# Mutating an antibody Fv against a Salmoninae C2 domain-containing protein

The target is a C2 domain-containing protein from Salmoninae: MGEIKVALKKEVKQEGDQLILEVLQCRNITYKFKSPDHLPDLYVKLYVVNVATQKRIIKKKTRVCRHDREPSFNETFRFSLNPTGHSLQLFLVSNGGKFMKKTLIGEAYIWLDKVDMRKRVVSWHKLLVSSTHNQS

The starting Fv, numbered sequentially along each chain, is: VH: EVQLQESGPGLAKPSQTLSLTCSVTGSSITIGSWNWIRKFPGNKLEYMGYINYSGITAYNPSLKSQISITRDTSKNHYYLQLNSVTTEDTATYYCARSVSTFSGMDVWGTGTTVTVSS VL: DIVLTQSPASLPVSLGQRATISCRASKSVLDDDFDFLHWYQQKPGQPPKPLIYLASQLESGVPARFSGSGSGTDFTLNIHPVEEEDAATYYCQHDRTPDMTFGGGTKLEIK

Here is the predicted structure of the unmutated complex.
């Protein structure tokens, strides 16, 4: 049910292509947190995945957006790679606080071959959830 | 509700190709990852391989020369083909969904037993 | 290939006691913040049922008497108190890499 907003752009340079990813915000997060009196601390963990091998070749994470069920991250990541043949795997993670377990809220996949990135493109992507996880 | 159901021949002879179908309802197979697993007599589970949202497959290295996983997105089915079977391939075969690589296999079919014998 | 070794293979236990099941990985299944290790329960005539994902997170509808712990290469499933309905075979499984594997299983029996 929830969604994540990103911006994507390919920059072509003499030394090679760059993928520019902006992780902007989330909306409509329906995950049922155990403590309804608390607003969650959320971040996005992301991987660049080679589609043919399904190997995760690069990983990054955003800053934590505290006490917000519809976080705005507005964080930019630059990768030195040709986007062709790659996908992005984005995990929305709830940080349970110091020494507390992190909870995976949902996941988005973006197959980069399906996106025209010649100019900056902004789009919402669904956050997929398991049917057996704690869902609302 | 997502449901998976295996179907297959029940019996196969050595050297034949085993063909199984997984019928999926309640979700599109163009989302997530779609797996085959088998359970041998003696209760050992073996992961066989998957076909993912983009149609890319990955196989257990021990089966790589025998296995093929394909799909028909218009029927919302995916398939297992196992070549040159032996009696060692006697097992209960399951199909299962993974929504993501972090969640394991959350929805399983009921299983179909295949016996390979002369 | 990451090999998962479960122990014990068979675990007789009395009602109300603690059952402890071990799963050891030949290589770490930890990727940054998460251990990509999962636990399943399988009863005769049924498919495996998800119990615990990411080493320690309970699946929906699983009783609180089940718990998972561990990180990296050493993992434990605990059941306390053991009830009649817990008689089953338990499997660990990893998806840290596309070459997913299962542990050999642990059969829990009520004495």
């Amino acid at each position: 049910m929830g969604e994540i907003k990103v911006a994507l752009k390919k920059e072509v340079k003499q030394e090679g292509d760059q993928l520019i990813l902006e992780v902007l915000q989330c909306r409509n997060i329906t995950y049922k947190f155990k403590s309804p009196d608390h607003l969650p601390d959320l971040y996005v963990k992301l991987y660049v995945v080679n589609v043919a091998t399904q190997k995760r070749i690069i990983k990054k994470k955003t800053r934590v957006c505290r006490h917000d069920r519809e976080p705005s991250f507005n964080e930019t990541f630059r990768f030195s790679l040709n986007p062709t043949g790659h996908s992005l795997q984005l995990f929305l993670v709830s940080n349970g606080g110091k020494f507390m377990k992190k909870t995976l809220i949902g996941e988005a996949y973006i197959w980069l071959d399906k996106v025209d990135m010649r100019k900056r493109v902004v789009s919402w992507h669904k956050l997929l959830v398991s049917s057996t996880h704690n869902q609302s | 509700e997502v449901q998976l159901q295996e179907s297959g021949p029940g019996l196969a002879k050595p050297s034949q190709t085993l063909s199984l179908t997984c019928s999926v309802t309640g979700s599109s197979i163009t989302i997530g990852s779609w797996n085959w697993i088998r359970k041998f007599p003696g209760n050992k589970l073996e992961y066989m391989g998957y076909i993912n949202y983009s149609g890319i497959t990955a196989y257990n290295p021990s089966l790589k020369s025998q296995i093929s996983i394909t799909r028909d997105t218009s029927k919302n089915h995916y398939y297992l083909q196992l070549n040159s079977v032996t009696t060692e391939d006697t097992a209960t075969y399951y199909c299962a969904r993974s929504v993501s690589t972090f969640s394991g296999m959350d929805v399983w079919g009921t299983g179909t037993t295949v016996t390979v014998s002369s | 290939d990451i090999v998962l070794t479960q122990s014990p293979a068979s675990l007789p236990v009395s009602l109300g006691q603690r059952a402890t099941i071990s799963c050891r990985a030949s290589k770490s299944v930890l990727d940054d913040d998460f251990d990509f290790l999962h636990w399943y329960q399988q009863k005769p005539g049924q498919p495996p049922k998800p119990l615990i994902y990411l080493a320690s997170q309970l699946e929906s509808g699983v009783p609180a008497r089940f718990s998972g712990s561990g990180s990296g290469t050493d993992f434990t499933l605990n059941i306390h108190p053991v009830e009649e309905e817990d008689a089953a075979t338990y499997y660990c499984q990893h998806d840290r890499t596309p070459d997913m594997t299962f542990g050999g299983g642990t059969k829990l029996e009520i004495k």

All structures and outcomes here are computed, and none is confirmed by experiment.

## Trial 1: Heavy-chain Tyr50 to Gln, light-chain Ser56 to Tyr

Taken together, these mutations appear binding-neutral in the prediction. Heavy-chain Tyr50 packs against target Gln54, which the glutamine only grazes. In CDR-L2, the new tyrosine still rests on target Lys101 but trades the serine's hydrogen bond to it for one to the Lys102 backbone. The starting design remains the incumbent.

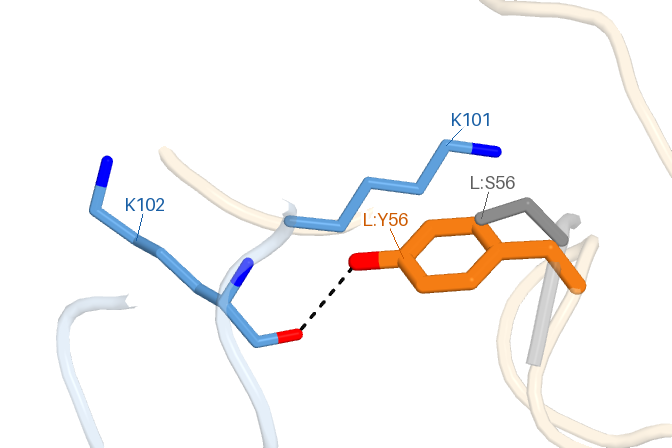
Light-chain Ser56 to Tyr beside target Lys101 and Lys102, with the old side chain gray, the new one orange and target residues blue. In every panel, a dashed line is a polar contact in that particular model; some don't hold up in repeat predictions, and the text doesn't count them.

## Trial 2: Heavy-chain Ser54 to Ala and Ile56 to Val

When these CDR-H2 mutations are introduced, the predicted complex is tighter. Alanine packs against target Trp111 as serine does, and its methyl group may suit the ring better than a hydroxyl. Valine keeps isoleucine's contact with target Ala52 but leaves Val51, which heavy-chain Tyr53 now touches. Both mutations are carried forward, their separate contributions unknown.

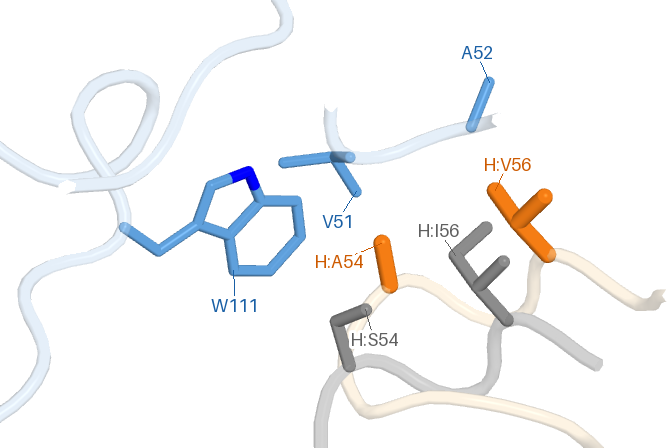
Heavy-chain Ser54 to Ala and Ile56 to Val beside target Val51, Ala52 and Trp111.

## Trial 3: Heavy-chain Val56 to Gln and Thr101 to Gly

This variant loses a great deal of predicted affinity. Glutamine reaches target Val51 as well as Ala52, but brings a polar amide to a nonpolar patch. Heavy-chain Thr101 has no stable contact in the incumbent, and glycine only brushes target Arg56, Gln89 and Glu107. Added flexibility in CDR-H3 may contribute to the loss. Neither mutation is kept.

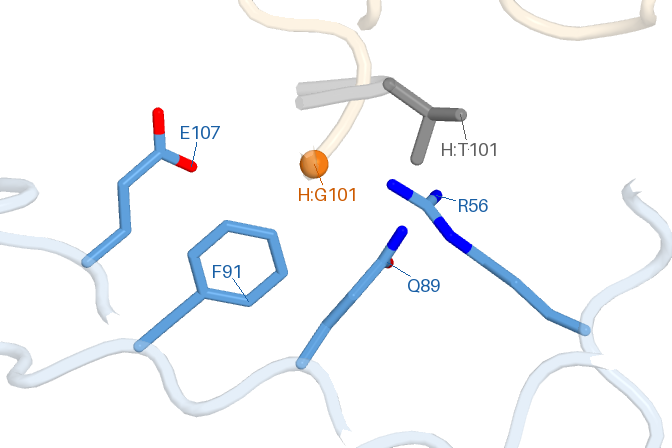
Heavy-chain Thr101 to Gly near target Arg56, Gln89, Phe91 and Glu107.

## Trial 4: Heavy-chain Tyr53 to Phe, light-chain Asp32 to Asn

This pair yields a far looser binder in the model. Phenylalanine retains target Trp111 but loses tyrosine's hydrogen bond to Ser87 and its packing against Val51 and Tyr109. In CDR-L1, asparagine hydrogen-bonds to target Tyr47 and through a backbone contact to Lys45, but cannot replace aspartate's salt bridges to Lys45 and Lys59. Either loss could be responsible, and the incumbent stands.

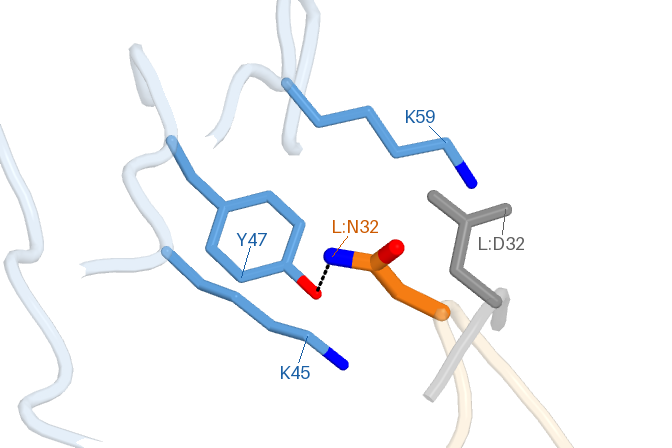
Light-chain Asp32 to Asn among target Lys45, Tyr47 and Lys59.

## Trial 5: Heavy-chain Val99 to Phe and Thr101 to Ser, light-chain Asp99 to Pro

Following these mutations, the target is expected to be bound less well than by the incumbent. Phenylalanine extends valine's contact with target Leu128 to Glu107, Val129 and Ser130, and serine gains hydrogen bonds to Arg56 and Gln89. Light-chain position 99 has no lasting contact either way. Meanwhile, heavy-chain Ile31 and Gly32 release target Tyr109, possibly offsetting the gains. All three are discarded.

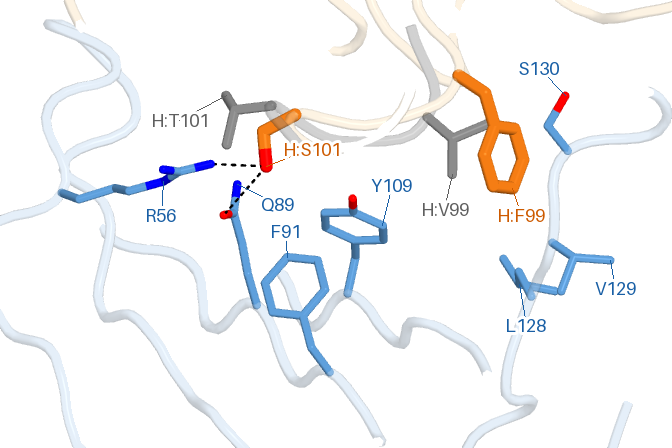
Heavy-chain Val99 to Phe and Thr101 to Ser near target Arg56, Gln89 and Leu128.

## Trial 6: Heavy-chain Ser100 to Gly and Phe102 to Ser, light-chain Gln57 to Asp

Together, these mutations appear to disfavor binding in the model. Glycine gives up serine's hydrogen bonds to target Glu107. Heavy-chain position 102 loses its ring against target Arg56 and touches Phe91 instead. The light-chain aspartate gains a salt bridge to target Lys101 but abandons glutamine's contacts with Thr103 and the Leu104 backbone. The new charge pair apparently cannot compensate, so the incumbent stays.

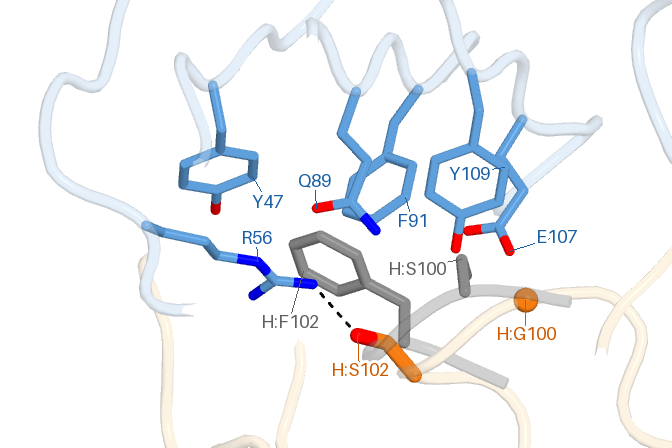
Heavy-chain Ser100 to Gly and Phe102 to Ser near target Arg56, Phe91 and Glu107.

## Trial 7: Heavy-chain Ile31 to Gln, Gly32 to Arg and Asn52 to His

With these mutations, the predicted complex is about as tight as the incumbent's, although the pose shifts. Heavy-chain positions 31 and 32 leave target Tyr109: glutamine skims Lys126 and Leu128, while arginine packs against Leu128 and hydrogen-bonds to the Val129 backbone. Histidine, replacing a barely engaged asparagine, settles against Tyr109. Heavy-chain Tyr53 loses target Val51, Ser87 and Trp111, so the exchange may simply balance. Nothing is carried forward.

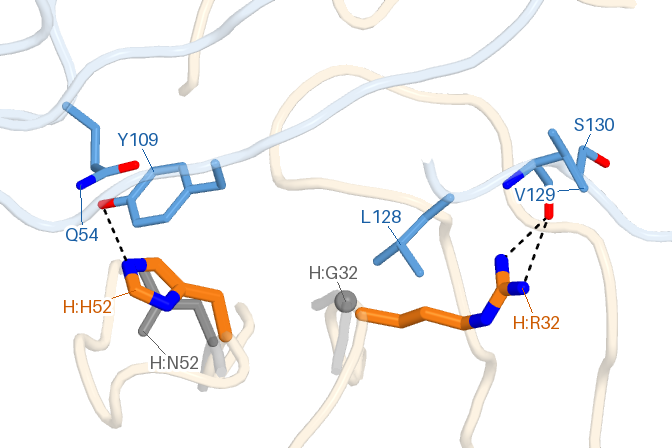
Heavy-chain Gly32 to Arg and Asn52 to His near target Tyr109, Leu128 and Val129, with the old binder overlaid on the new pose.

## Trial 8: Light-chain Phe36 to Tyr and Met100 to Gln

This variant gains predicted affinity. In CDR-L1, phenylalanine merely packs against target Arg56, whereas tyrosine's hydroxyl hydrogen-bonds to it, a good match for the polar guanidinium group. Neither methionine nor glutamine makes a stable target contact from CDR-L3. The hydroxyl is the more visible explanation, but an indirect effect of glutamine remains possible. Both join the incumbent.

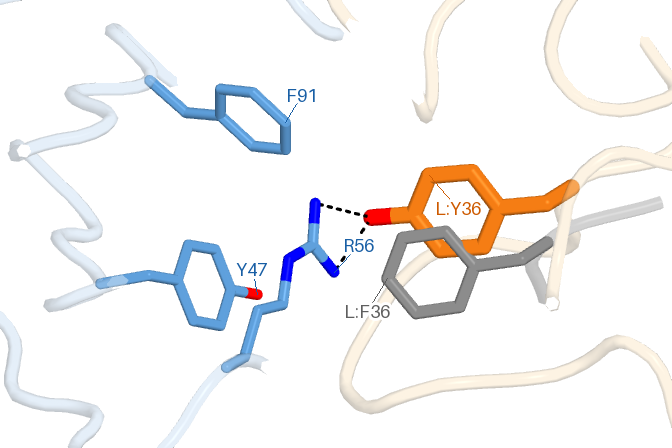
Light-chain Phe36 to Tyr beside target Tyr47, Arg56 and Phe91.

## Trial 9: Heavy-chain Val99 to Phe, light-chain Asp99 to Pro

Applied to the new incumbent, this pair yields a looser predicted binder. Phenylalanine packs against only target Leu128, as valine does, and the proline, like the aspartate, has no persistent contact. Light-chain Asp33 gains a salt bridge to target Lys102, while light-chain Phe34 leaves target Phe91. These contacts do not clearly explain the decline. The pair is dropped.

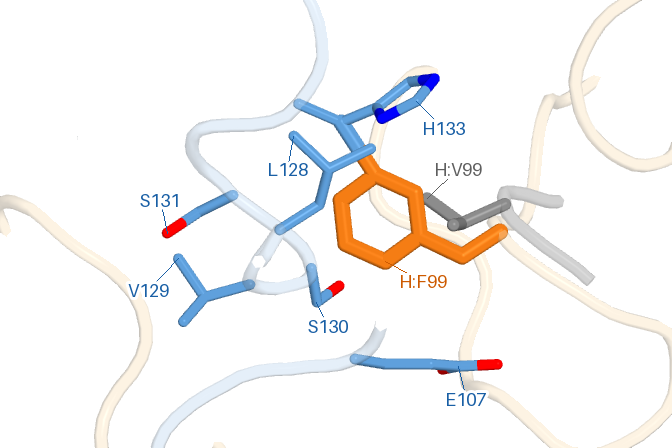
Heavy-chain Val99 to Phe near target Glu107, Leu128 and His133.

## Trial 10: Heavy-chain Ala54 to Val, light-chain Asp32 to His

Following these mutations, the target is predicted to be bound far less well, and the model cannot place the binder reliably. New contacts therefore cannot be read. Valine might crowd target Trp111, where alanine packs, and histidine removes the negative charge that pairs with target Lys45 and Lys59. Both variants lacking light-chain Asp32 fare much worse, though each has a second mutation. The incumbent holds.

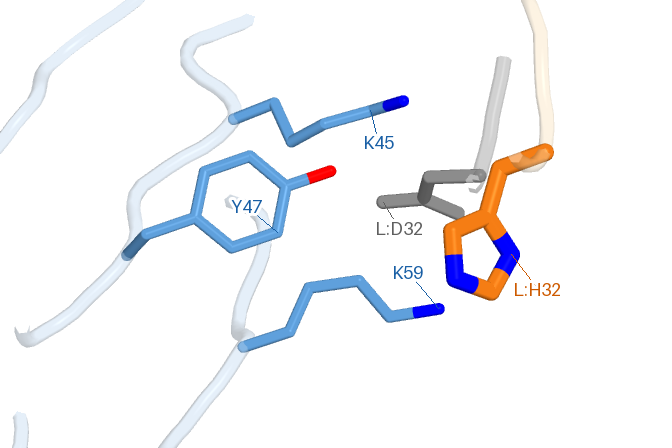
Light-chain Asp32 to His with target Lys45, Tyr47 and Lys59.

## Trial 11: Heavy-chain Val99 to Phe and Thr101 to Ser, light-chain Arg96 to Lys

As a set, these mutations are predicted to disfavor binding. Phenylalanine adds target His133 to the Leu128 contact. Serine exchanges the hydrogen bond that threonine now makes to target Gln54 for bonds to Gln89 and Glu107. Light-chain position 96 has no regular contact with either side chain. Heavy-chain Tyr53 loses its bond to target Ser87, a possible cost. None is retained.

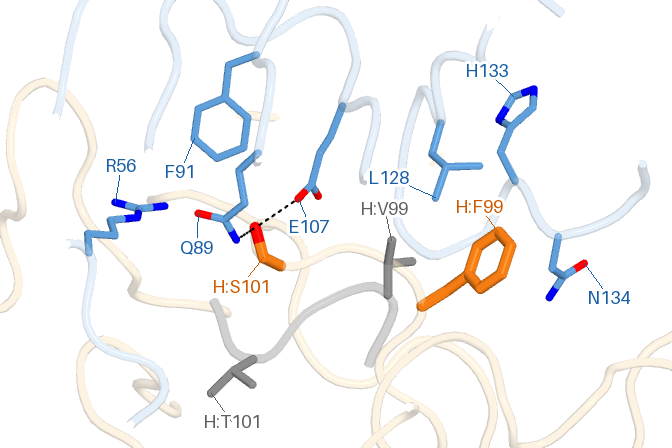
Heavy-chain Val99 to Phe and Thr101 to Ser near target Gln89, Glu107, Leu128 and His133.

## Trial 12: Heavy-chain Thr101 to Ser, light-chain Arg96 to Lys

When only these mutations are introduced, the predicted complex is essentially no different in strength. Serine again swaps target Gln54 for Glu107, apparently an even trade, and lysine remains unengaged. Since trial 11 differs only by heavy-chain Val99 to Phe, that mutation appears costly in this background. The incumbent is unchanged.

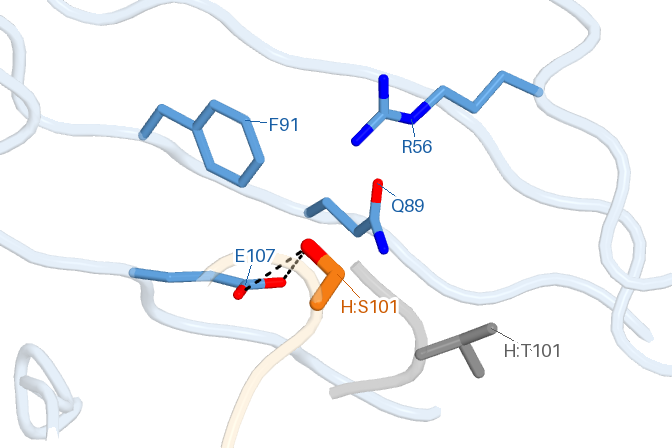
Heavy-chain Thr101 to Ser near target Gln89 and Glu107, with the old binder overlaid on the new pose.

## Trial 13: Heavy-chain Val99 to Phe, light-chain Asp95 to Thr and Asp99 to Pro

This variant gains affinity in the prediction. Phenylalanine now packs against target Tyr109 as well as Leu128. Heavy-chain Tyr53 gains a hydrogen bond to target Gln54, while heavy-chain Ser100 loses one to Glu107.

Only light-chain Asp95 to Thr separates this design from trial 9, so it accounts for the reversal. Neither CDR-L3 position contacts the target stably, before or after. The threonine may act indirectly, perhaps changing how the neighboring CDR-H3 sits. All three mutations are carried forward.

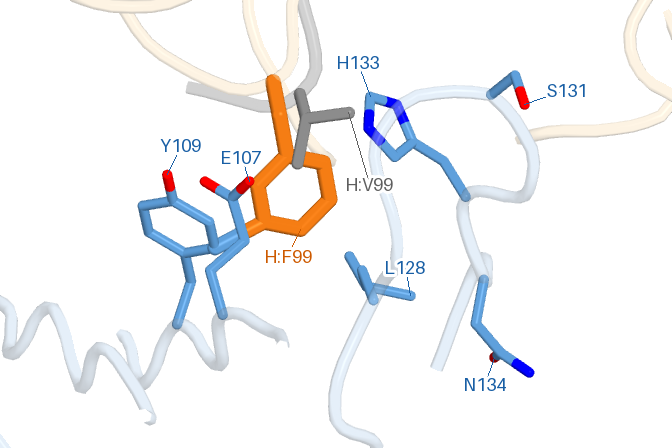
Heavy-chain Val99 to Phe beside target Tyr109 and Leu128.

## Trial 14: Heavy-chain Ala54 to Ser and Ser103 to Asp

These mutations yield a looser binder in the model. The restored serine packs against target Trp111 as alanine does. Heavy-chain Ser103 lightly touches target Glu107 and Tyr109, and aspartate puts a negative charge close to that glutamate. Repulsion is a plausible cause, although the reversion may contribute. Neither is kept.

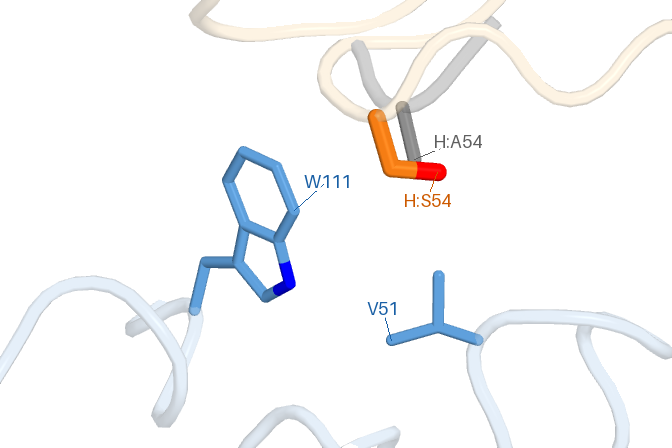
Heavy-chain Ala54 to Ser beside target Val51 and Trp111.

## The final design

The best design is that of trial 13, which combines the mutations of trials 2, 8 and 13. Its interface is modelled with confidence, and it is predicted to bind far better than the starting Fv.

Its sequence is: VH: EVQLQESGPGLAKPSQTLSLTCSVTGSSITIGSWNWIRKFPGNKLEYMGYINYAGVTAYNPSLKSQISITRDTSKNHYYLQLNSVTTEDTATYYCARSFSTFSGMDVWGTGTTVTVSS VL: DIVLTQSPASLPVSLGQRATISCRASKSVLDDDFDYLHWYQQKPGQPPKPLIYLASQLESGVPARFSGSGSGTDFTLNIHPVEEEDAATYYCQHTRTPPQTFGGGTKLEIK

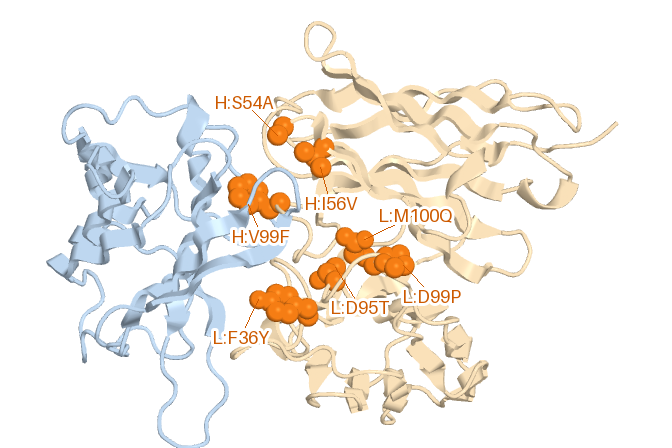
The final complex, with the target pale blue, the binder pale orange and side chains that differ from the start as orange spheres.

## What the predictions favor against this target

The target's basic patch favors an acidic CDR-L1. Light-chain Asp31 pairs with target Arg56, Asp32 with Lys45 and Lys59, Asp33 with Lys45, and Asp35 with Lys101. Alongside them, light-chain Tyr36 offers a hydroxyl to target Arg56, while light-chain Phe34 and Gln57 cover target Thr103 and Leu104.

In CDR-H2, the predictions favor small nonpolar residues at positions 54 and 56, against target Trp111 and Ala52, with Tyr53 packing nearby and hydrogen-bonding to target Gln54 and Ser87. In CDR-H3, Phe102 lies against target Arg56, and position 101 tolerates threonine or serine. Heavy-chain Phe99 covers target Tyr109 and Leu128, but appears in an improved design only alongside light-chain Thr95.

The changes to avoid, each inferred from combined mutations, are removing the charge of light-chain Asp32 or the hydroxyl of heavy-chain Tyr53, enlarging heavy-chain Ala54, making heavy-chain position 56 polar, placing glycine at heavy-chain position 100 or 101, and bringing an acidic side chain close to target Glu107.